# Tuning a nanobody against a FLYWCH-type domain protein

The target was a FLYWCH-type domain-containing protein from Nosema granulosis, and the sequence used may cover just one domain.

Target sequence: MENNFIKIKSLRNCEKLIHMHYEYNLSSKNDATETWRCVERDCKGRVLLDLSKGTISIKKEHLHPPPPFFKVKRLIYNNQIIKFAETTEYSSSKIYDLVRTGLSELESLLVKKKNVHKLVGDKRKRQDSFNDSNIPLFFVFYPA

Starting nanobody: EVQLVESGGGLVQAGGSLRLSCVASGIFVMVNDLAWYRQPPGNERDWVATIKRDGTEYADSVKGRFTVSRDNAKNTLYLQMNSLEPEDTATYYCWDEDFGIWGQGTLVTVSS

Predicted complex (target, then binder):
Amino acid sequence: MENNFIKIKSLRNCEKLIHMHYEYNLSSKNDATETWRCVERDCKGRVLLDLSKGTISIKKEHLHPPPPFFKVKRLIYNNQIIKFAETTEYSSSKIYDLVRTGLSELESLLVKKKNVHKLVGDKRKRQDSFNDSNIPLFFVFYPA
Amino acid sequence: EVQLVESGGGLVQAGGSLRLSCVASGIFVMVNDLAWYRQPPGNERDWVATIKRDGTEYADSVKGRFTVSRDNAKNTLYLQMNSLEPEDTATYYCWDEDFGIWGQGTLVTVSS
Repeated sequence: MENNFIKIKSLRNCEKLIHMHYEYNLSSKNDATETWRCVERDCKGRVLLDLSKGTISIKKEHLHPPPPFFKVKRLIYNNQIIKFAETTEYSSSKIYDLVRTGLSELESLLVKKKNVHKLVGDKRKRQDSFNDSNIPLFFVFYPA
Repeated sequence: EVQLVESGGGLVQAGGSLRLSCVASGIFVMVNDLAWYRQPPGNERDWVATIKRDGTEYADSVKGRFTVSRDNAKNTLYLQMNSLEPEDTATYYCWDEDFGIWGQGTLVTVSS
């Protein structure tokens, strides 16, 4: 359990790691290990990932308590919504239902129908409008 | 909670068959790349098979004997293991490549 981590690929050369509810940016890597640093600039929290064993060791403690886990859950749910939008022809309504399958009542509050519609629409519109020079919303180009 | 839970391990005689299951929660086997690994006693974790949207790949040592599949409705990944040999004895792990998440493992012991 303590060795479990979550990697979230958002952009080329930009990965996030989550471990014990803390969020990290990649600091360095080689063939054997990766060093990950806390996303909070004033925090020196740091973990090492052993790539051969898939294990995390804590190198430096954080200067703050772990963030609320619901932020991490929202990132994961949004990632899954976008993957459904990319890889299937499912409607926003079907994706909304699928992503909420098996979620608790509290977790379900993190998945809003209008946000699913927006994410699916934005993702599919971005693919369609990439061949169109008139892209109306600047912040649509910022992945979460 | 985001997790992978393996089951179906046990003791089986050489030449036998066994099917392992990996139930996913919080992520979806339909849209993620997933894999099976195994760790023989006293050894490092070895890659067994990967299932992607475009197909599957297998380690040479298991080709023709093992088959990976998924059931999207049950959000479950399967490993069908046939013609088991004592060298297949290991703890088998399910792994989500997109998120780097491991399951807890399920022990398979193949006796001669």

The site combined a helical surface (target I76, N79, Q80, K83, F84, T87, L98 and V99), loop residues T88 and Y90, and the N-terminal stretch, including a strand at I6, K7 and I8. Numbering runs sequentially along each chain, without an antibody scheme.

All structures and binding effects described here came from a prediction model, not from experiments. Each step made one mutation in the running best, initially the starting nanobody.

## Step 1: F28S

In the binder's CDR1, F28 lay against target Q80, F84, L98 and V99, with a backbone hydrogen bond to Q80. Serine was predicted to be strongly deleterious and was dropped. No reliable pose emerged, probably because a small polar group could not cover this largely hydrophobic patch.

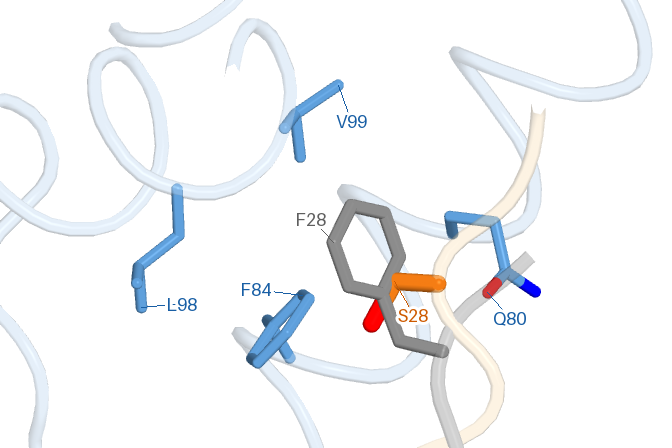
F28S overlaid on the earlier pose, with the old side chain gray, the new one orange, and target Q80, F84, L98 and V99 blue. Each close-up shows one of several predicted models, with close polar atoms joined by dashes; the text goes by what most predictions agree on, which may be fewer bonds.

## Step 2: G26T

G26 of CDR1 only grazed target I76 and Q80. The prediction for threonine was deleterious, so glycine stayed. The variant could not be placed with confidence. Such faint contacts explain little, though the loop may need glycine's flexibility.

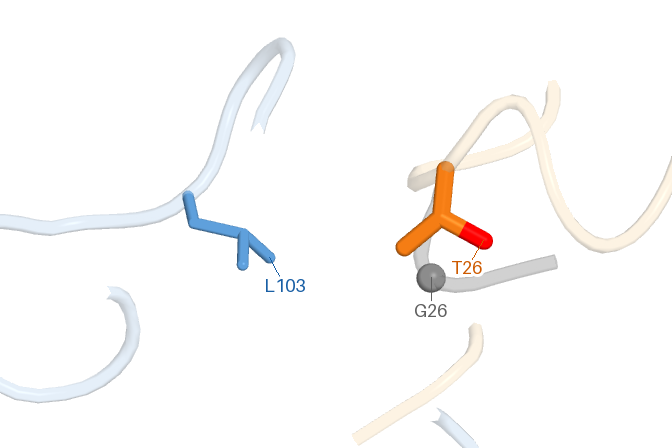
G26T overlaid on the earlier pose, near target L103.

## Step 3: R53T

CDR2's R53 rested on target T87. Swapping it for threonine was predicted to be neutral, and the running best stood. Threonine hardly reached T87, and binder E1 and F99 lost hydrogen bonds to target E107 and K7. Arginine's packing apparently added little.

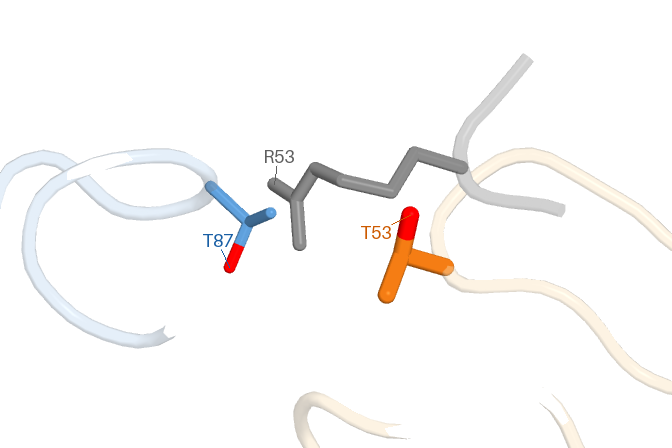
R53T beside target T87.

## Step 4: N32S

N32 in CDR1 formed a hydrogen bond with target Q80. Serine came out as deleterious in the prediction and was discarded. It held no consistent contact with the target, likely being too short to reach Q80.

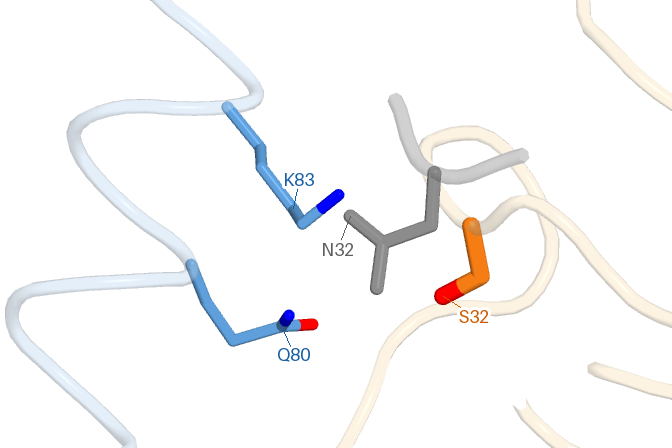
N32S with target Q80 and K83.

## Step 5: V31Y

CDR1's V31 nestled against target K83 and F84. A change to tyrosine was predicted to be strongly deleterious, leaving valine in place. The model found no convincing arrangement, which suggests that the ring was too bulky for this spot.

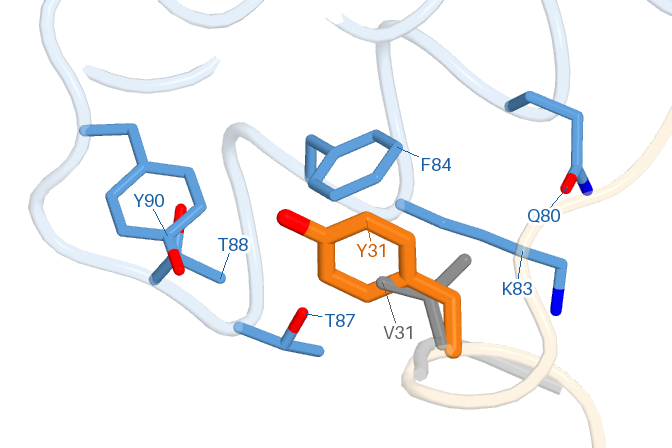
V31Y overlaid on the earlier pose, among target Q80, K83, F84, T87 and Y90.

## Step 6: V31N

Asparagine was next to replace binder V31 against target K83 and F84. It was predicted to be highly deleterious and was rejected. The pose was again uncertain. Asparagine is close to valine in size, so polarity or shape probably mattered too.

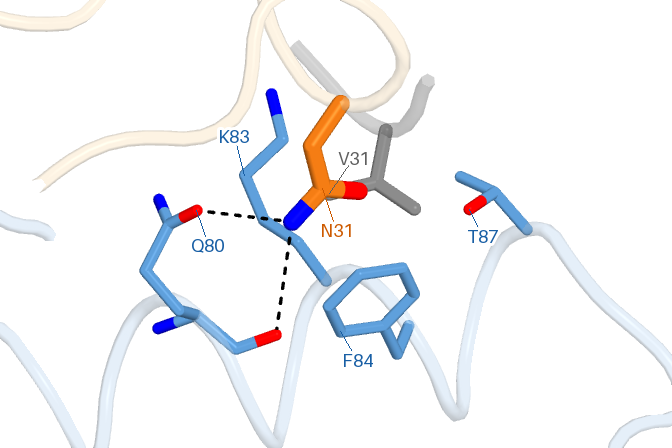
V31N with target Q80, K83, F84 and T87.

## Step 7: F28M

Methionine replaced the binder's F28, which covered target Q80, F84, L98 and V99. The predicted effect was strongly deleterious, and phenylalanine remained. No dependable pose resulted. Hydrophobicity alone seemed insufficient, perhaps because a flexible chain cannot match a broad, rigid ring.

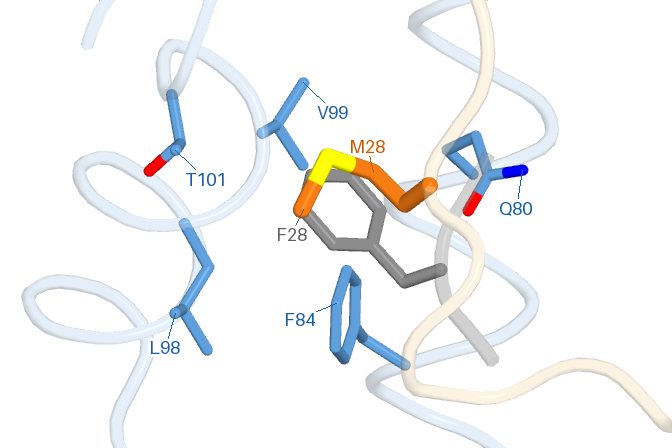
F28M with target Q80, F84, L98 and V99.

## Step 8: G100Q

G100 in CDR3 made only glancing contact with target F5 and K7. Glutamine was predicted to be strongly beneficial, and this variant became the running best.

Q100 lay along target K7. Binder R45 and W102 also reached target M1, and binder I101 met target N3. In exchange, binder E1, I27 and F99 lost contacts with target E107, Q80 and I8, respectively. Glutamine can rest against lysine's hydrocarbon stem while leaving its polar tip in water, which may have helped settle CDR3 along the target's N-terminus.

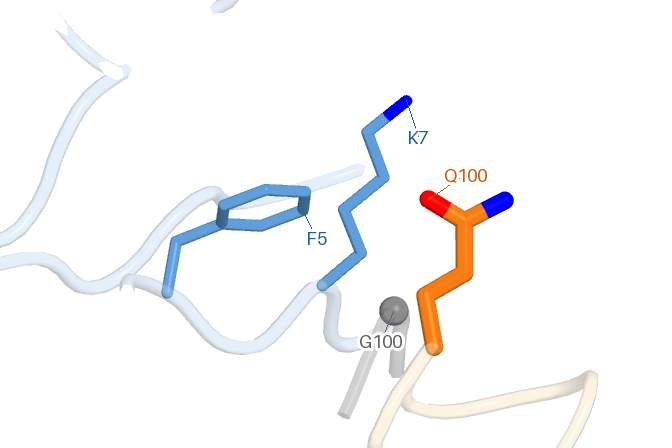
G100Q with target F5 and K7.

## Step 9: M30E

M30 of CDR1 leaned on target Y90. Glutamate was predicted to be beneficial and joined G100Q in the running best. E30 kept that contact, added a hydrogen bond to Y90 and touched target F84. The likely advantage was a side chain of similar length whose carboxylate could pair with the tyrosine hydroxyl.

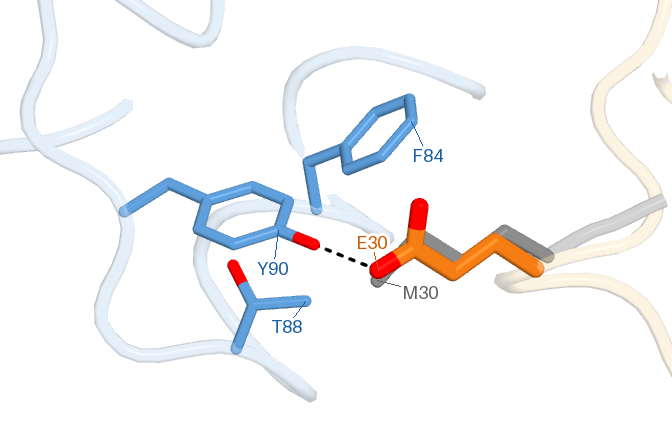
M30E with target F84, T88 and Y90.

## Step 10: N32K

Lysine took the place of binder N32, the hydrogen-bonding partner of target Q80. The model rated this deleterious, and it was not kept. K32 merely brushed target N79 and Q80, while binder D98 lost its packing against target K83. As with serine, the missing hydrogen bond was a plausible cause.

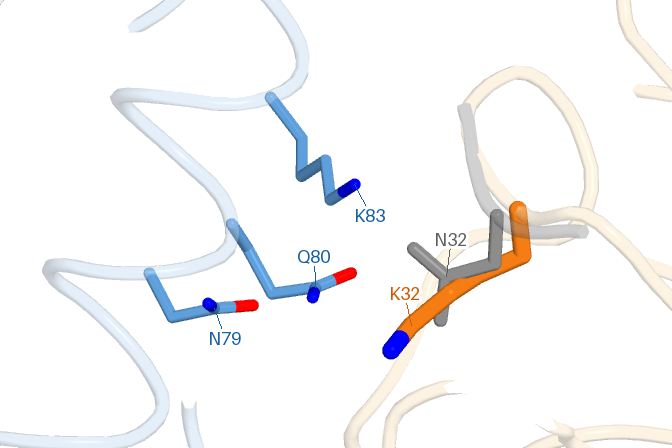
N32K with target N79, Q80 and K83.

## Step 11: I27K

In the running best, CDR1's I27 was back against target Q80. Lysine here was predicted to be strongly deleterious and was set aside. The complex had no trustworthy pose. A positive charge may be poorly tolerated right next to binder F28 and its hydrophobic contacts.

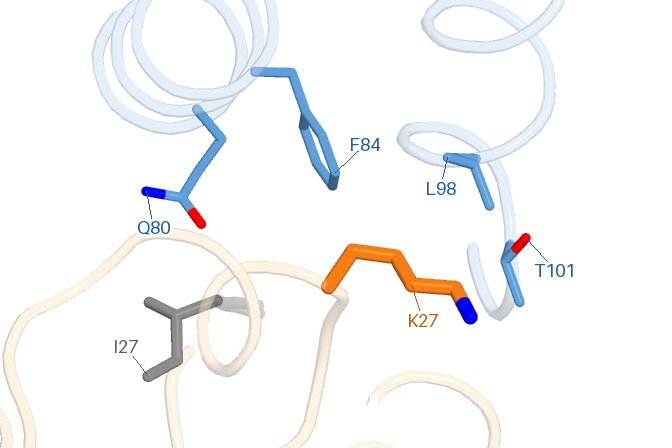
I27K overlaid on the earlier pose, with target Q80, F84, L98 and T101.

## Step 12: F99V

CDR3's F99 bridged strand and helix, touching target I6, I76 and N79 while its backbone hydrogen-bonded to that of K7. Shrinking it to valine had a strongly deleterious predicted effect, so the ring stayed.

V99 retained the I6 contact and the backbone bond but lost I76 and N79. Binder I101 and W102 also let go of target N3. Valine appeared able to pair with the strand, yet too short to span the gap to the helix.

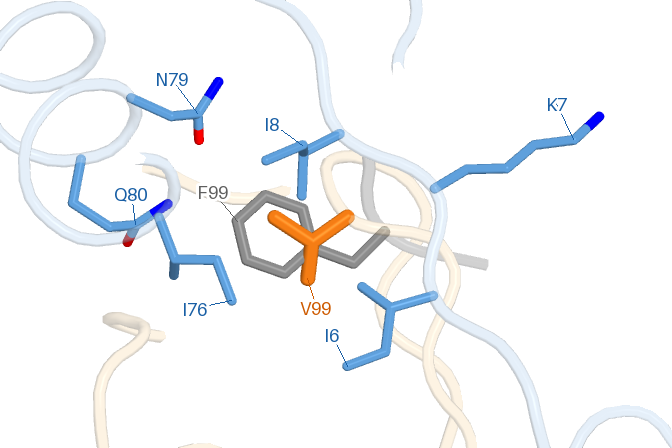
F99V with target I6, K7, I8, I76, N79 and Q80.

## Step 13: D98K

D98 in CDR3 sat against target K83 and formed a salt bridge with it. Reversing the charge with lysine was predicted to be severely deleterious, and aspartate was retained. The model could not settle on a pose, most likely because attraction to K83 had become repulsion.

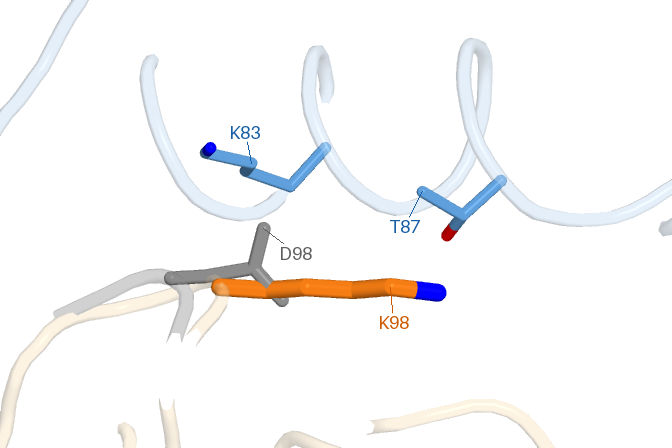
D98K with target K83 and T87.

## Step 14: I27L

Binder I27, in contact with target Q80, was changed to its isomer leucine. Predicted to be beneficial, the mutation was carried forward with M30E and G100Q.

L27 itself only skimmed Q80, but binder V31 gained a backbone hydrogen bond to target K83, and binder F99 regained target I8. The benefit may therefore have been indirect. Unlike lysine, leucine kept the position hydrophobic, and its different branching could have let the loops seat better.

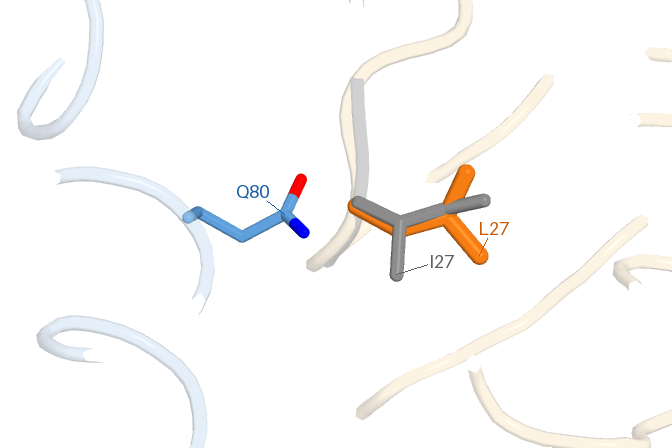
I27L beside target Q80.

## Step 15: K52R

K52 of CDR2 had no lasting contact with the target. Arginine was neutral in the prediction and was not adopted. It also stayed clear of the target, while binder W102 picked up target M1 and binder V31 lost its hydrogen bond to target K83. Keeping the same charge outside the interface presumably changed little.

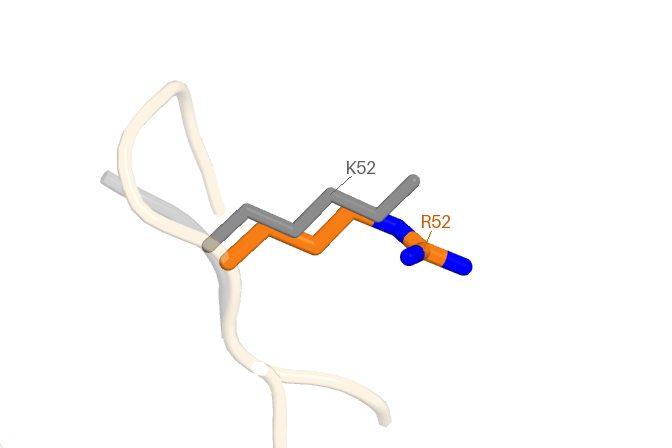
K52R, with no target residue near enough to draw.

## Step 16: V31D

Binder V31 now had a backbone hydrogen bond to target K83 as well as its packing against K83 and F84. Aspartate was predicted to be strongly deleterious and was discarded. No credible pose was found. Despite the nearby lysine, burying a charge against F84 probably cost too much.

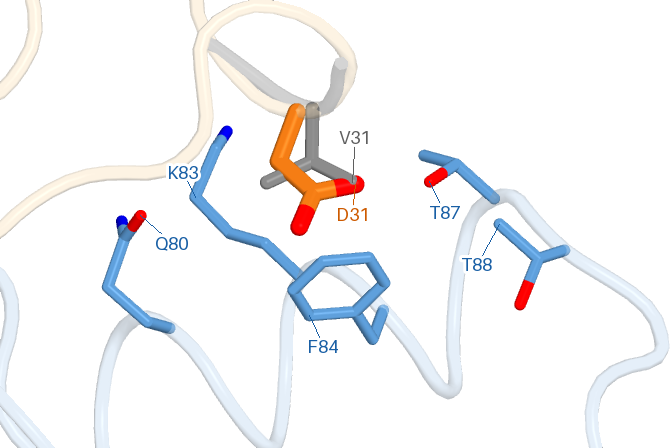
V31D overlaid on the earlier pose, among target Q80, K83, F84 and T87.

## Step 17: V31T

Threonine exchanged a methyl for a hydroxyl on binder V31, where it met target K83 and F84. The predicted result was deleterious, and valine stayed.

T31 still touched both residues but lost the backbone hydrogen bond. Binder F28 and N32 lost their hydrogen bonds to target Q80, and binder E30 slipped off target F84. This was a milder setback than tyrosine, asparagine or aspartate had caused, suggesting that both valine's shape and its nonpolar surface counted.

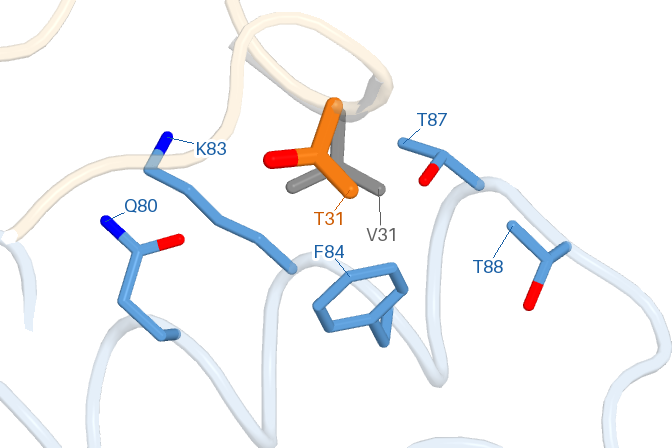
V31T with target Q80, K83, F84 and T87.

## The resulting design

The best design overall carried I27L, M30E and G100Q. It was predicted to be far better than the starting nanobody, with a confidently modelled interface.

Final sequence: EVQLVESGGGLVQAGGSLRLSCVASGLFVEVNDLAWYRQPPGNERDWVATIKRDGTEYADSVKGRFTVSRDNAKNTLYLQMNSLEPEDTATYYCWDEDFQIWGQGTLVTVSS

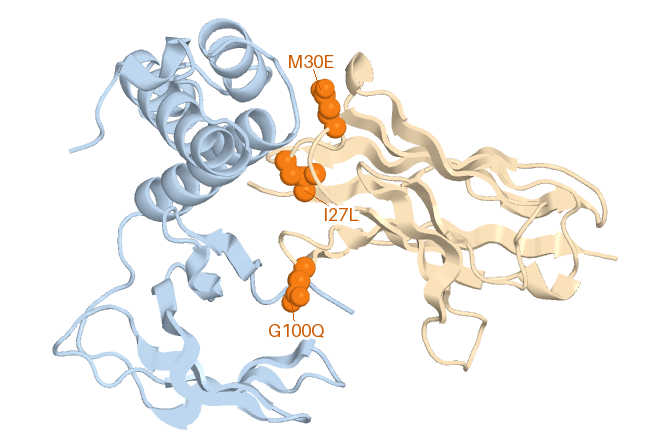
The final complex, with the target pale blue, the binder pale orange and the mutated side chains as orange spheres.

## What this target wants from a binder

The predictions favored two aromatic anchors on the binder: F28 over target Q80, F84, L98 and V99, and F99 between the target's I6–I8 strand and the helix at I76 and N79. They also favored a small, nonpolar V31 against target K83 and F84, an acidic D98 opposite target K83, and an N32 amide within hydrogen-bonding reach of target Q80.

Around that core, the model preferred glutamine at binder position 100 to lie along target K7, glutamate at 30 to bond with target Y90, and leucine at 27, with glycine kept at 26. Binder positions 52 and 53 each tolerated the one substitution tried.

On the binder, the predictions argued against replacing either anchor's ring, putting bulk or polarity at 31, giving up the hydrogen bond at 32, or placing a positive charge at 27 or 98.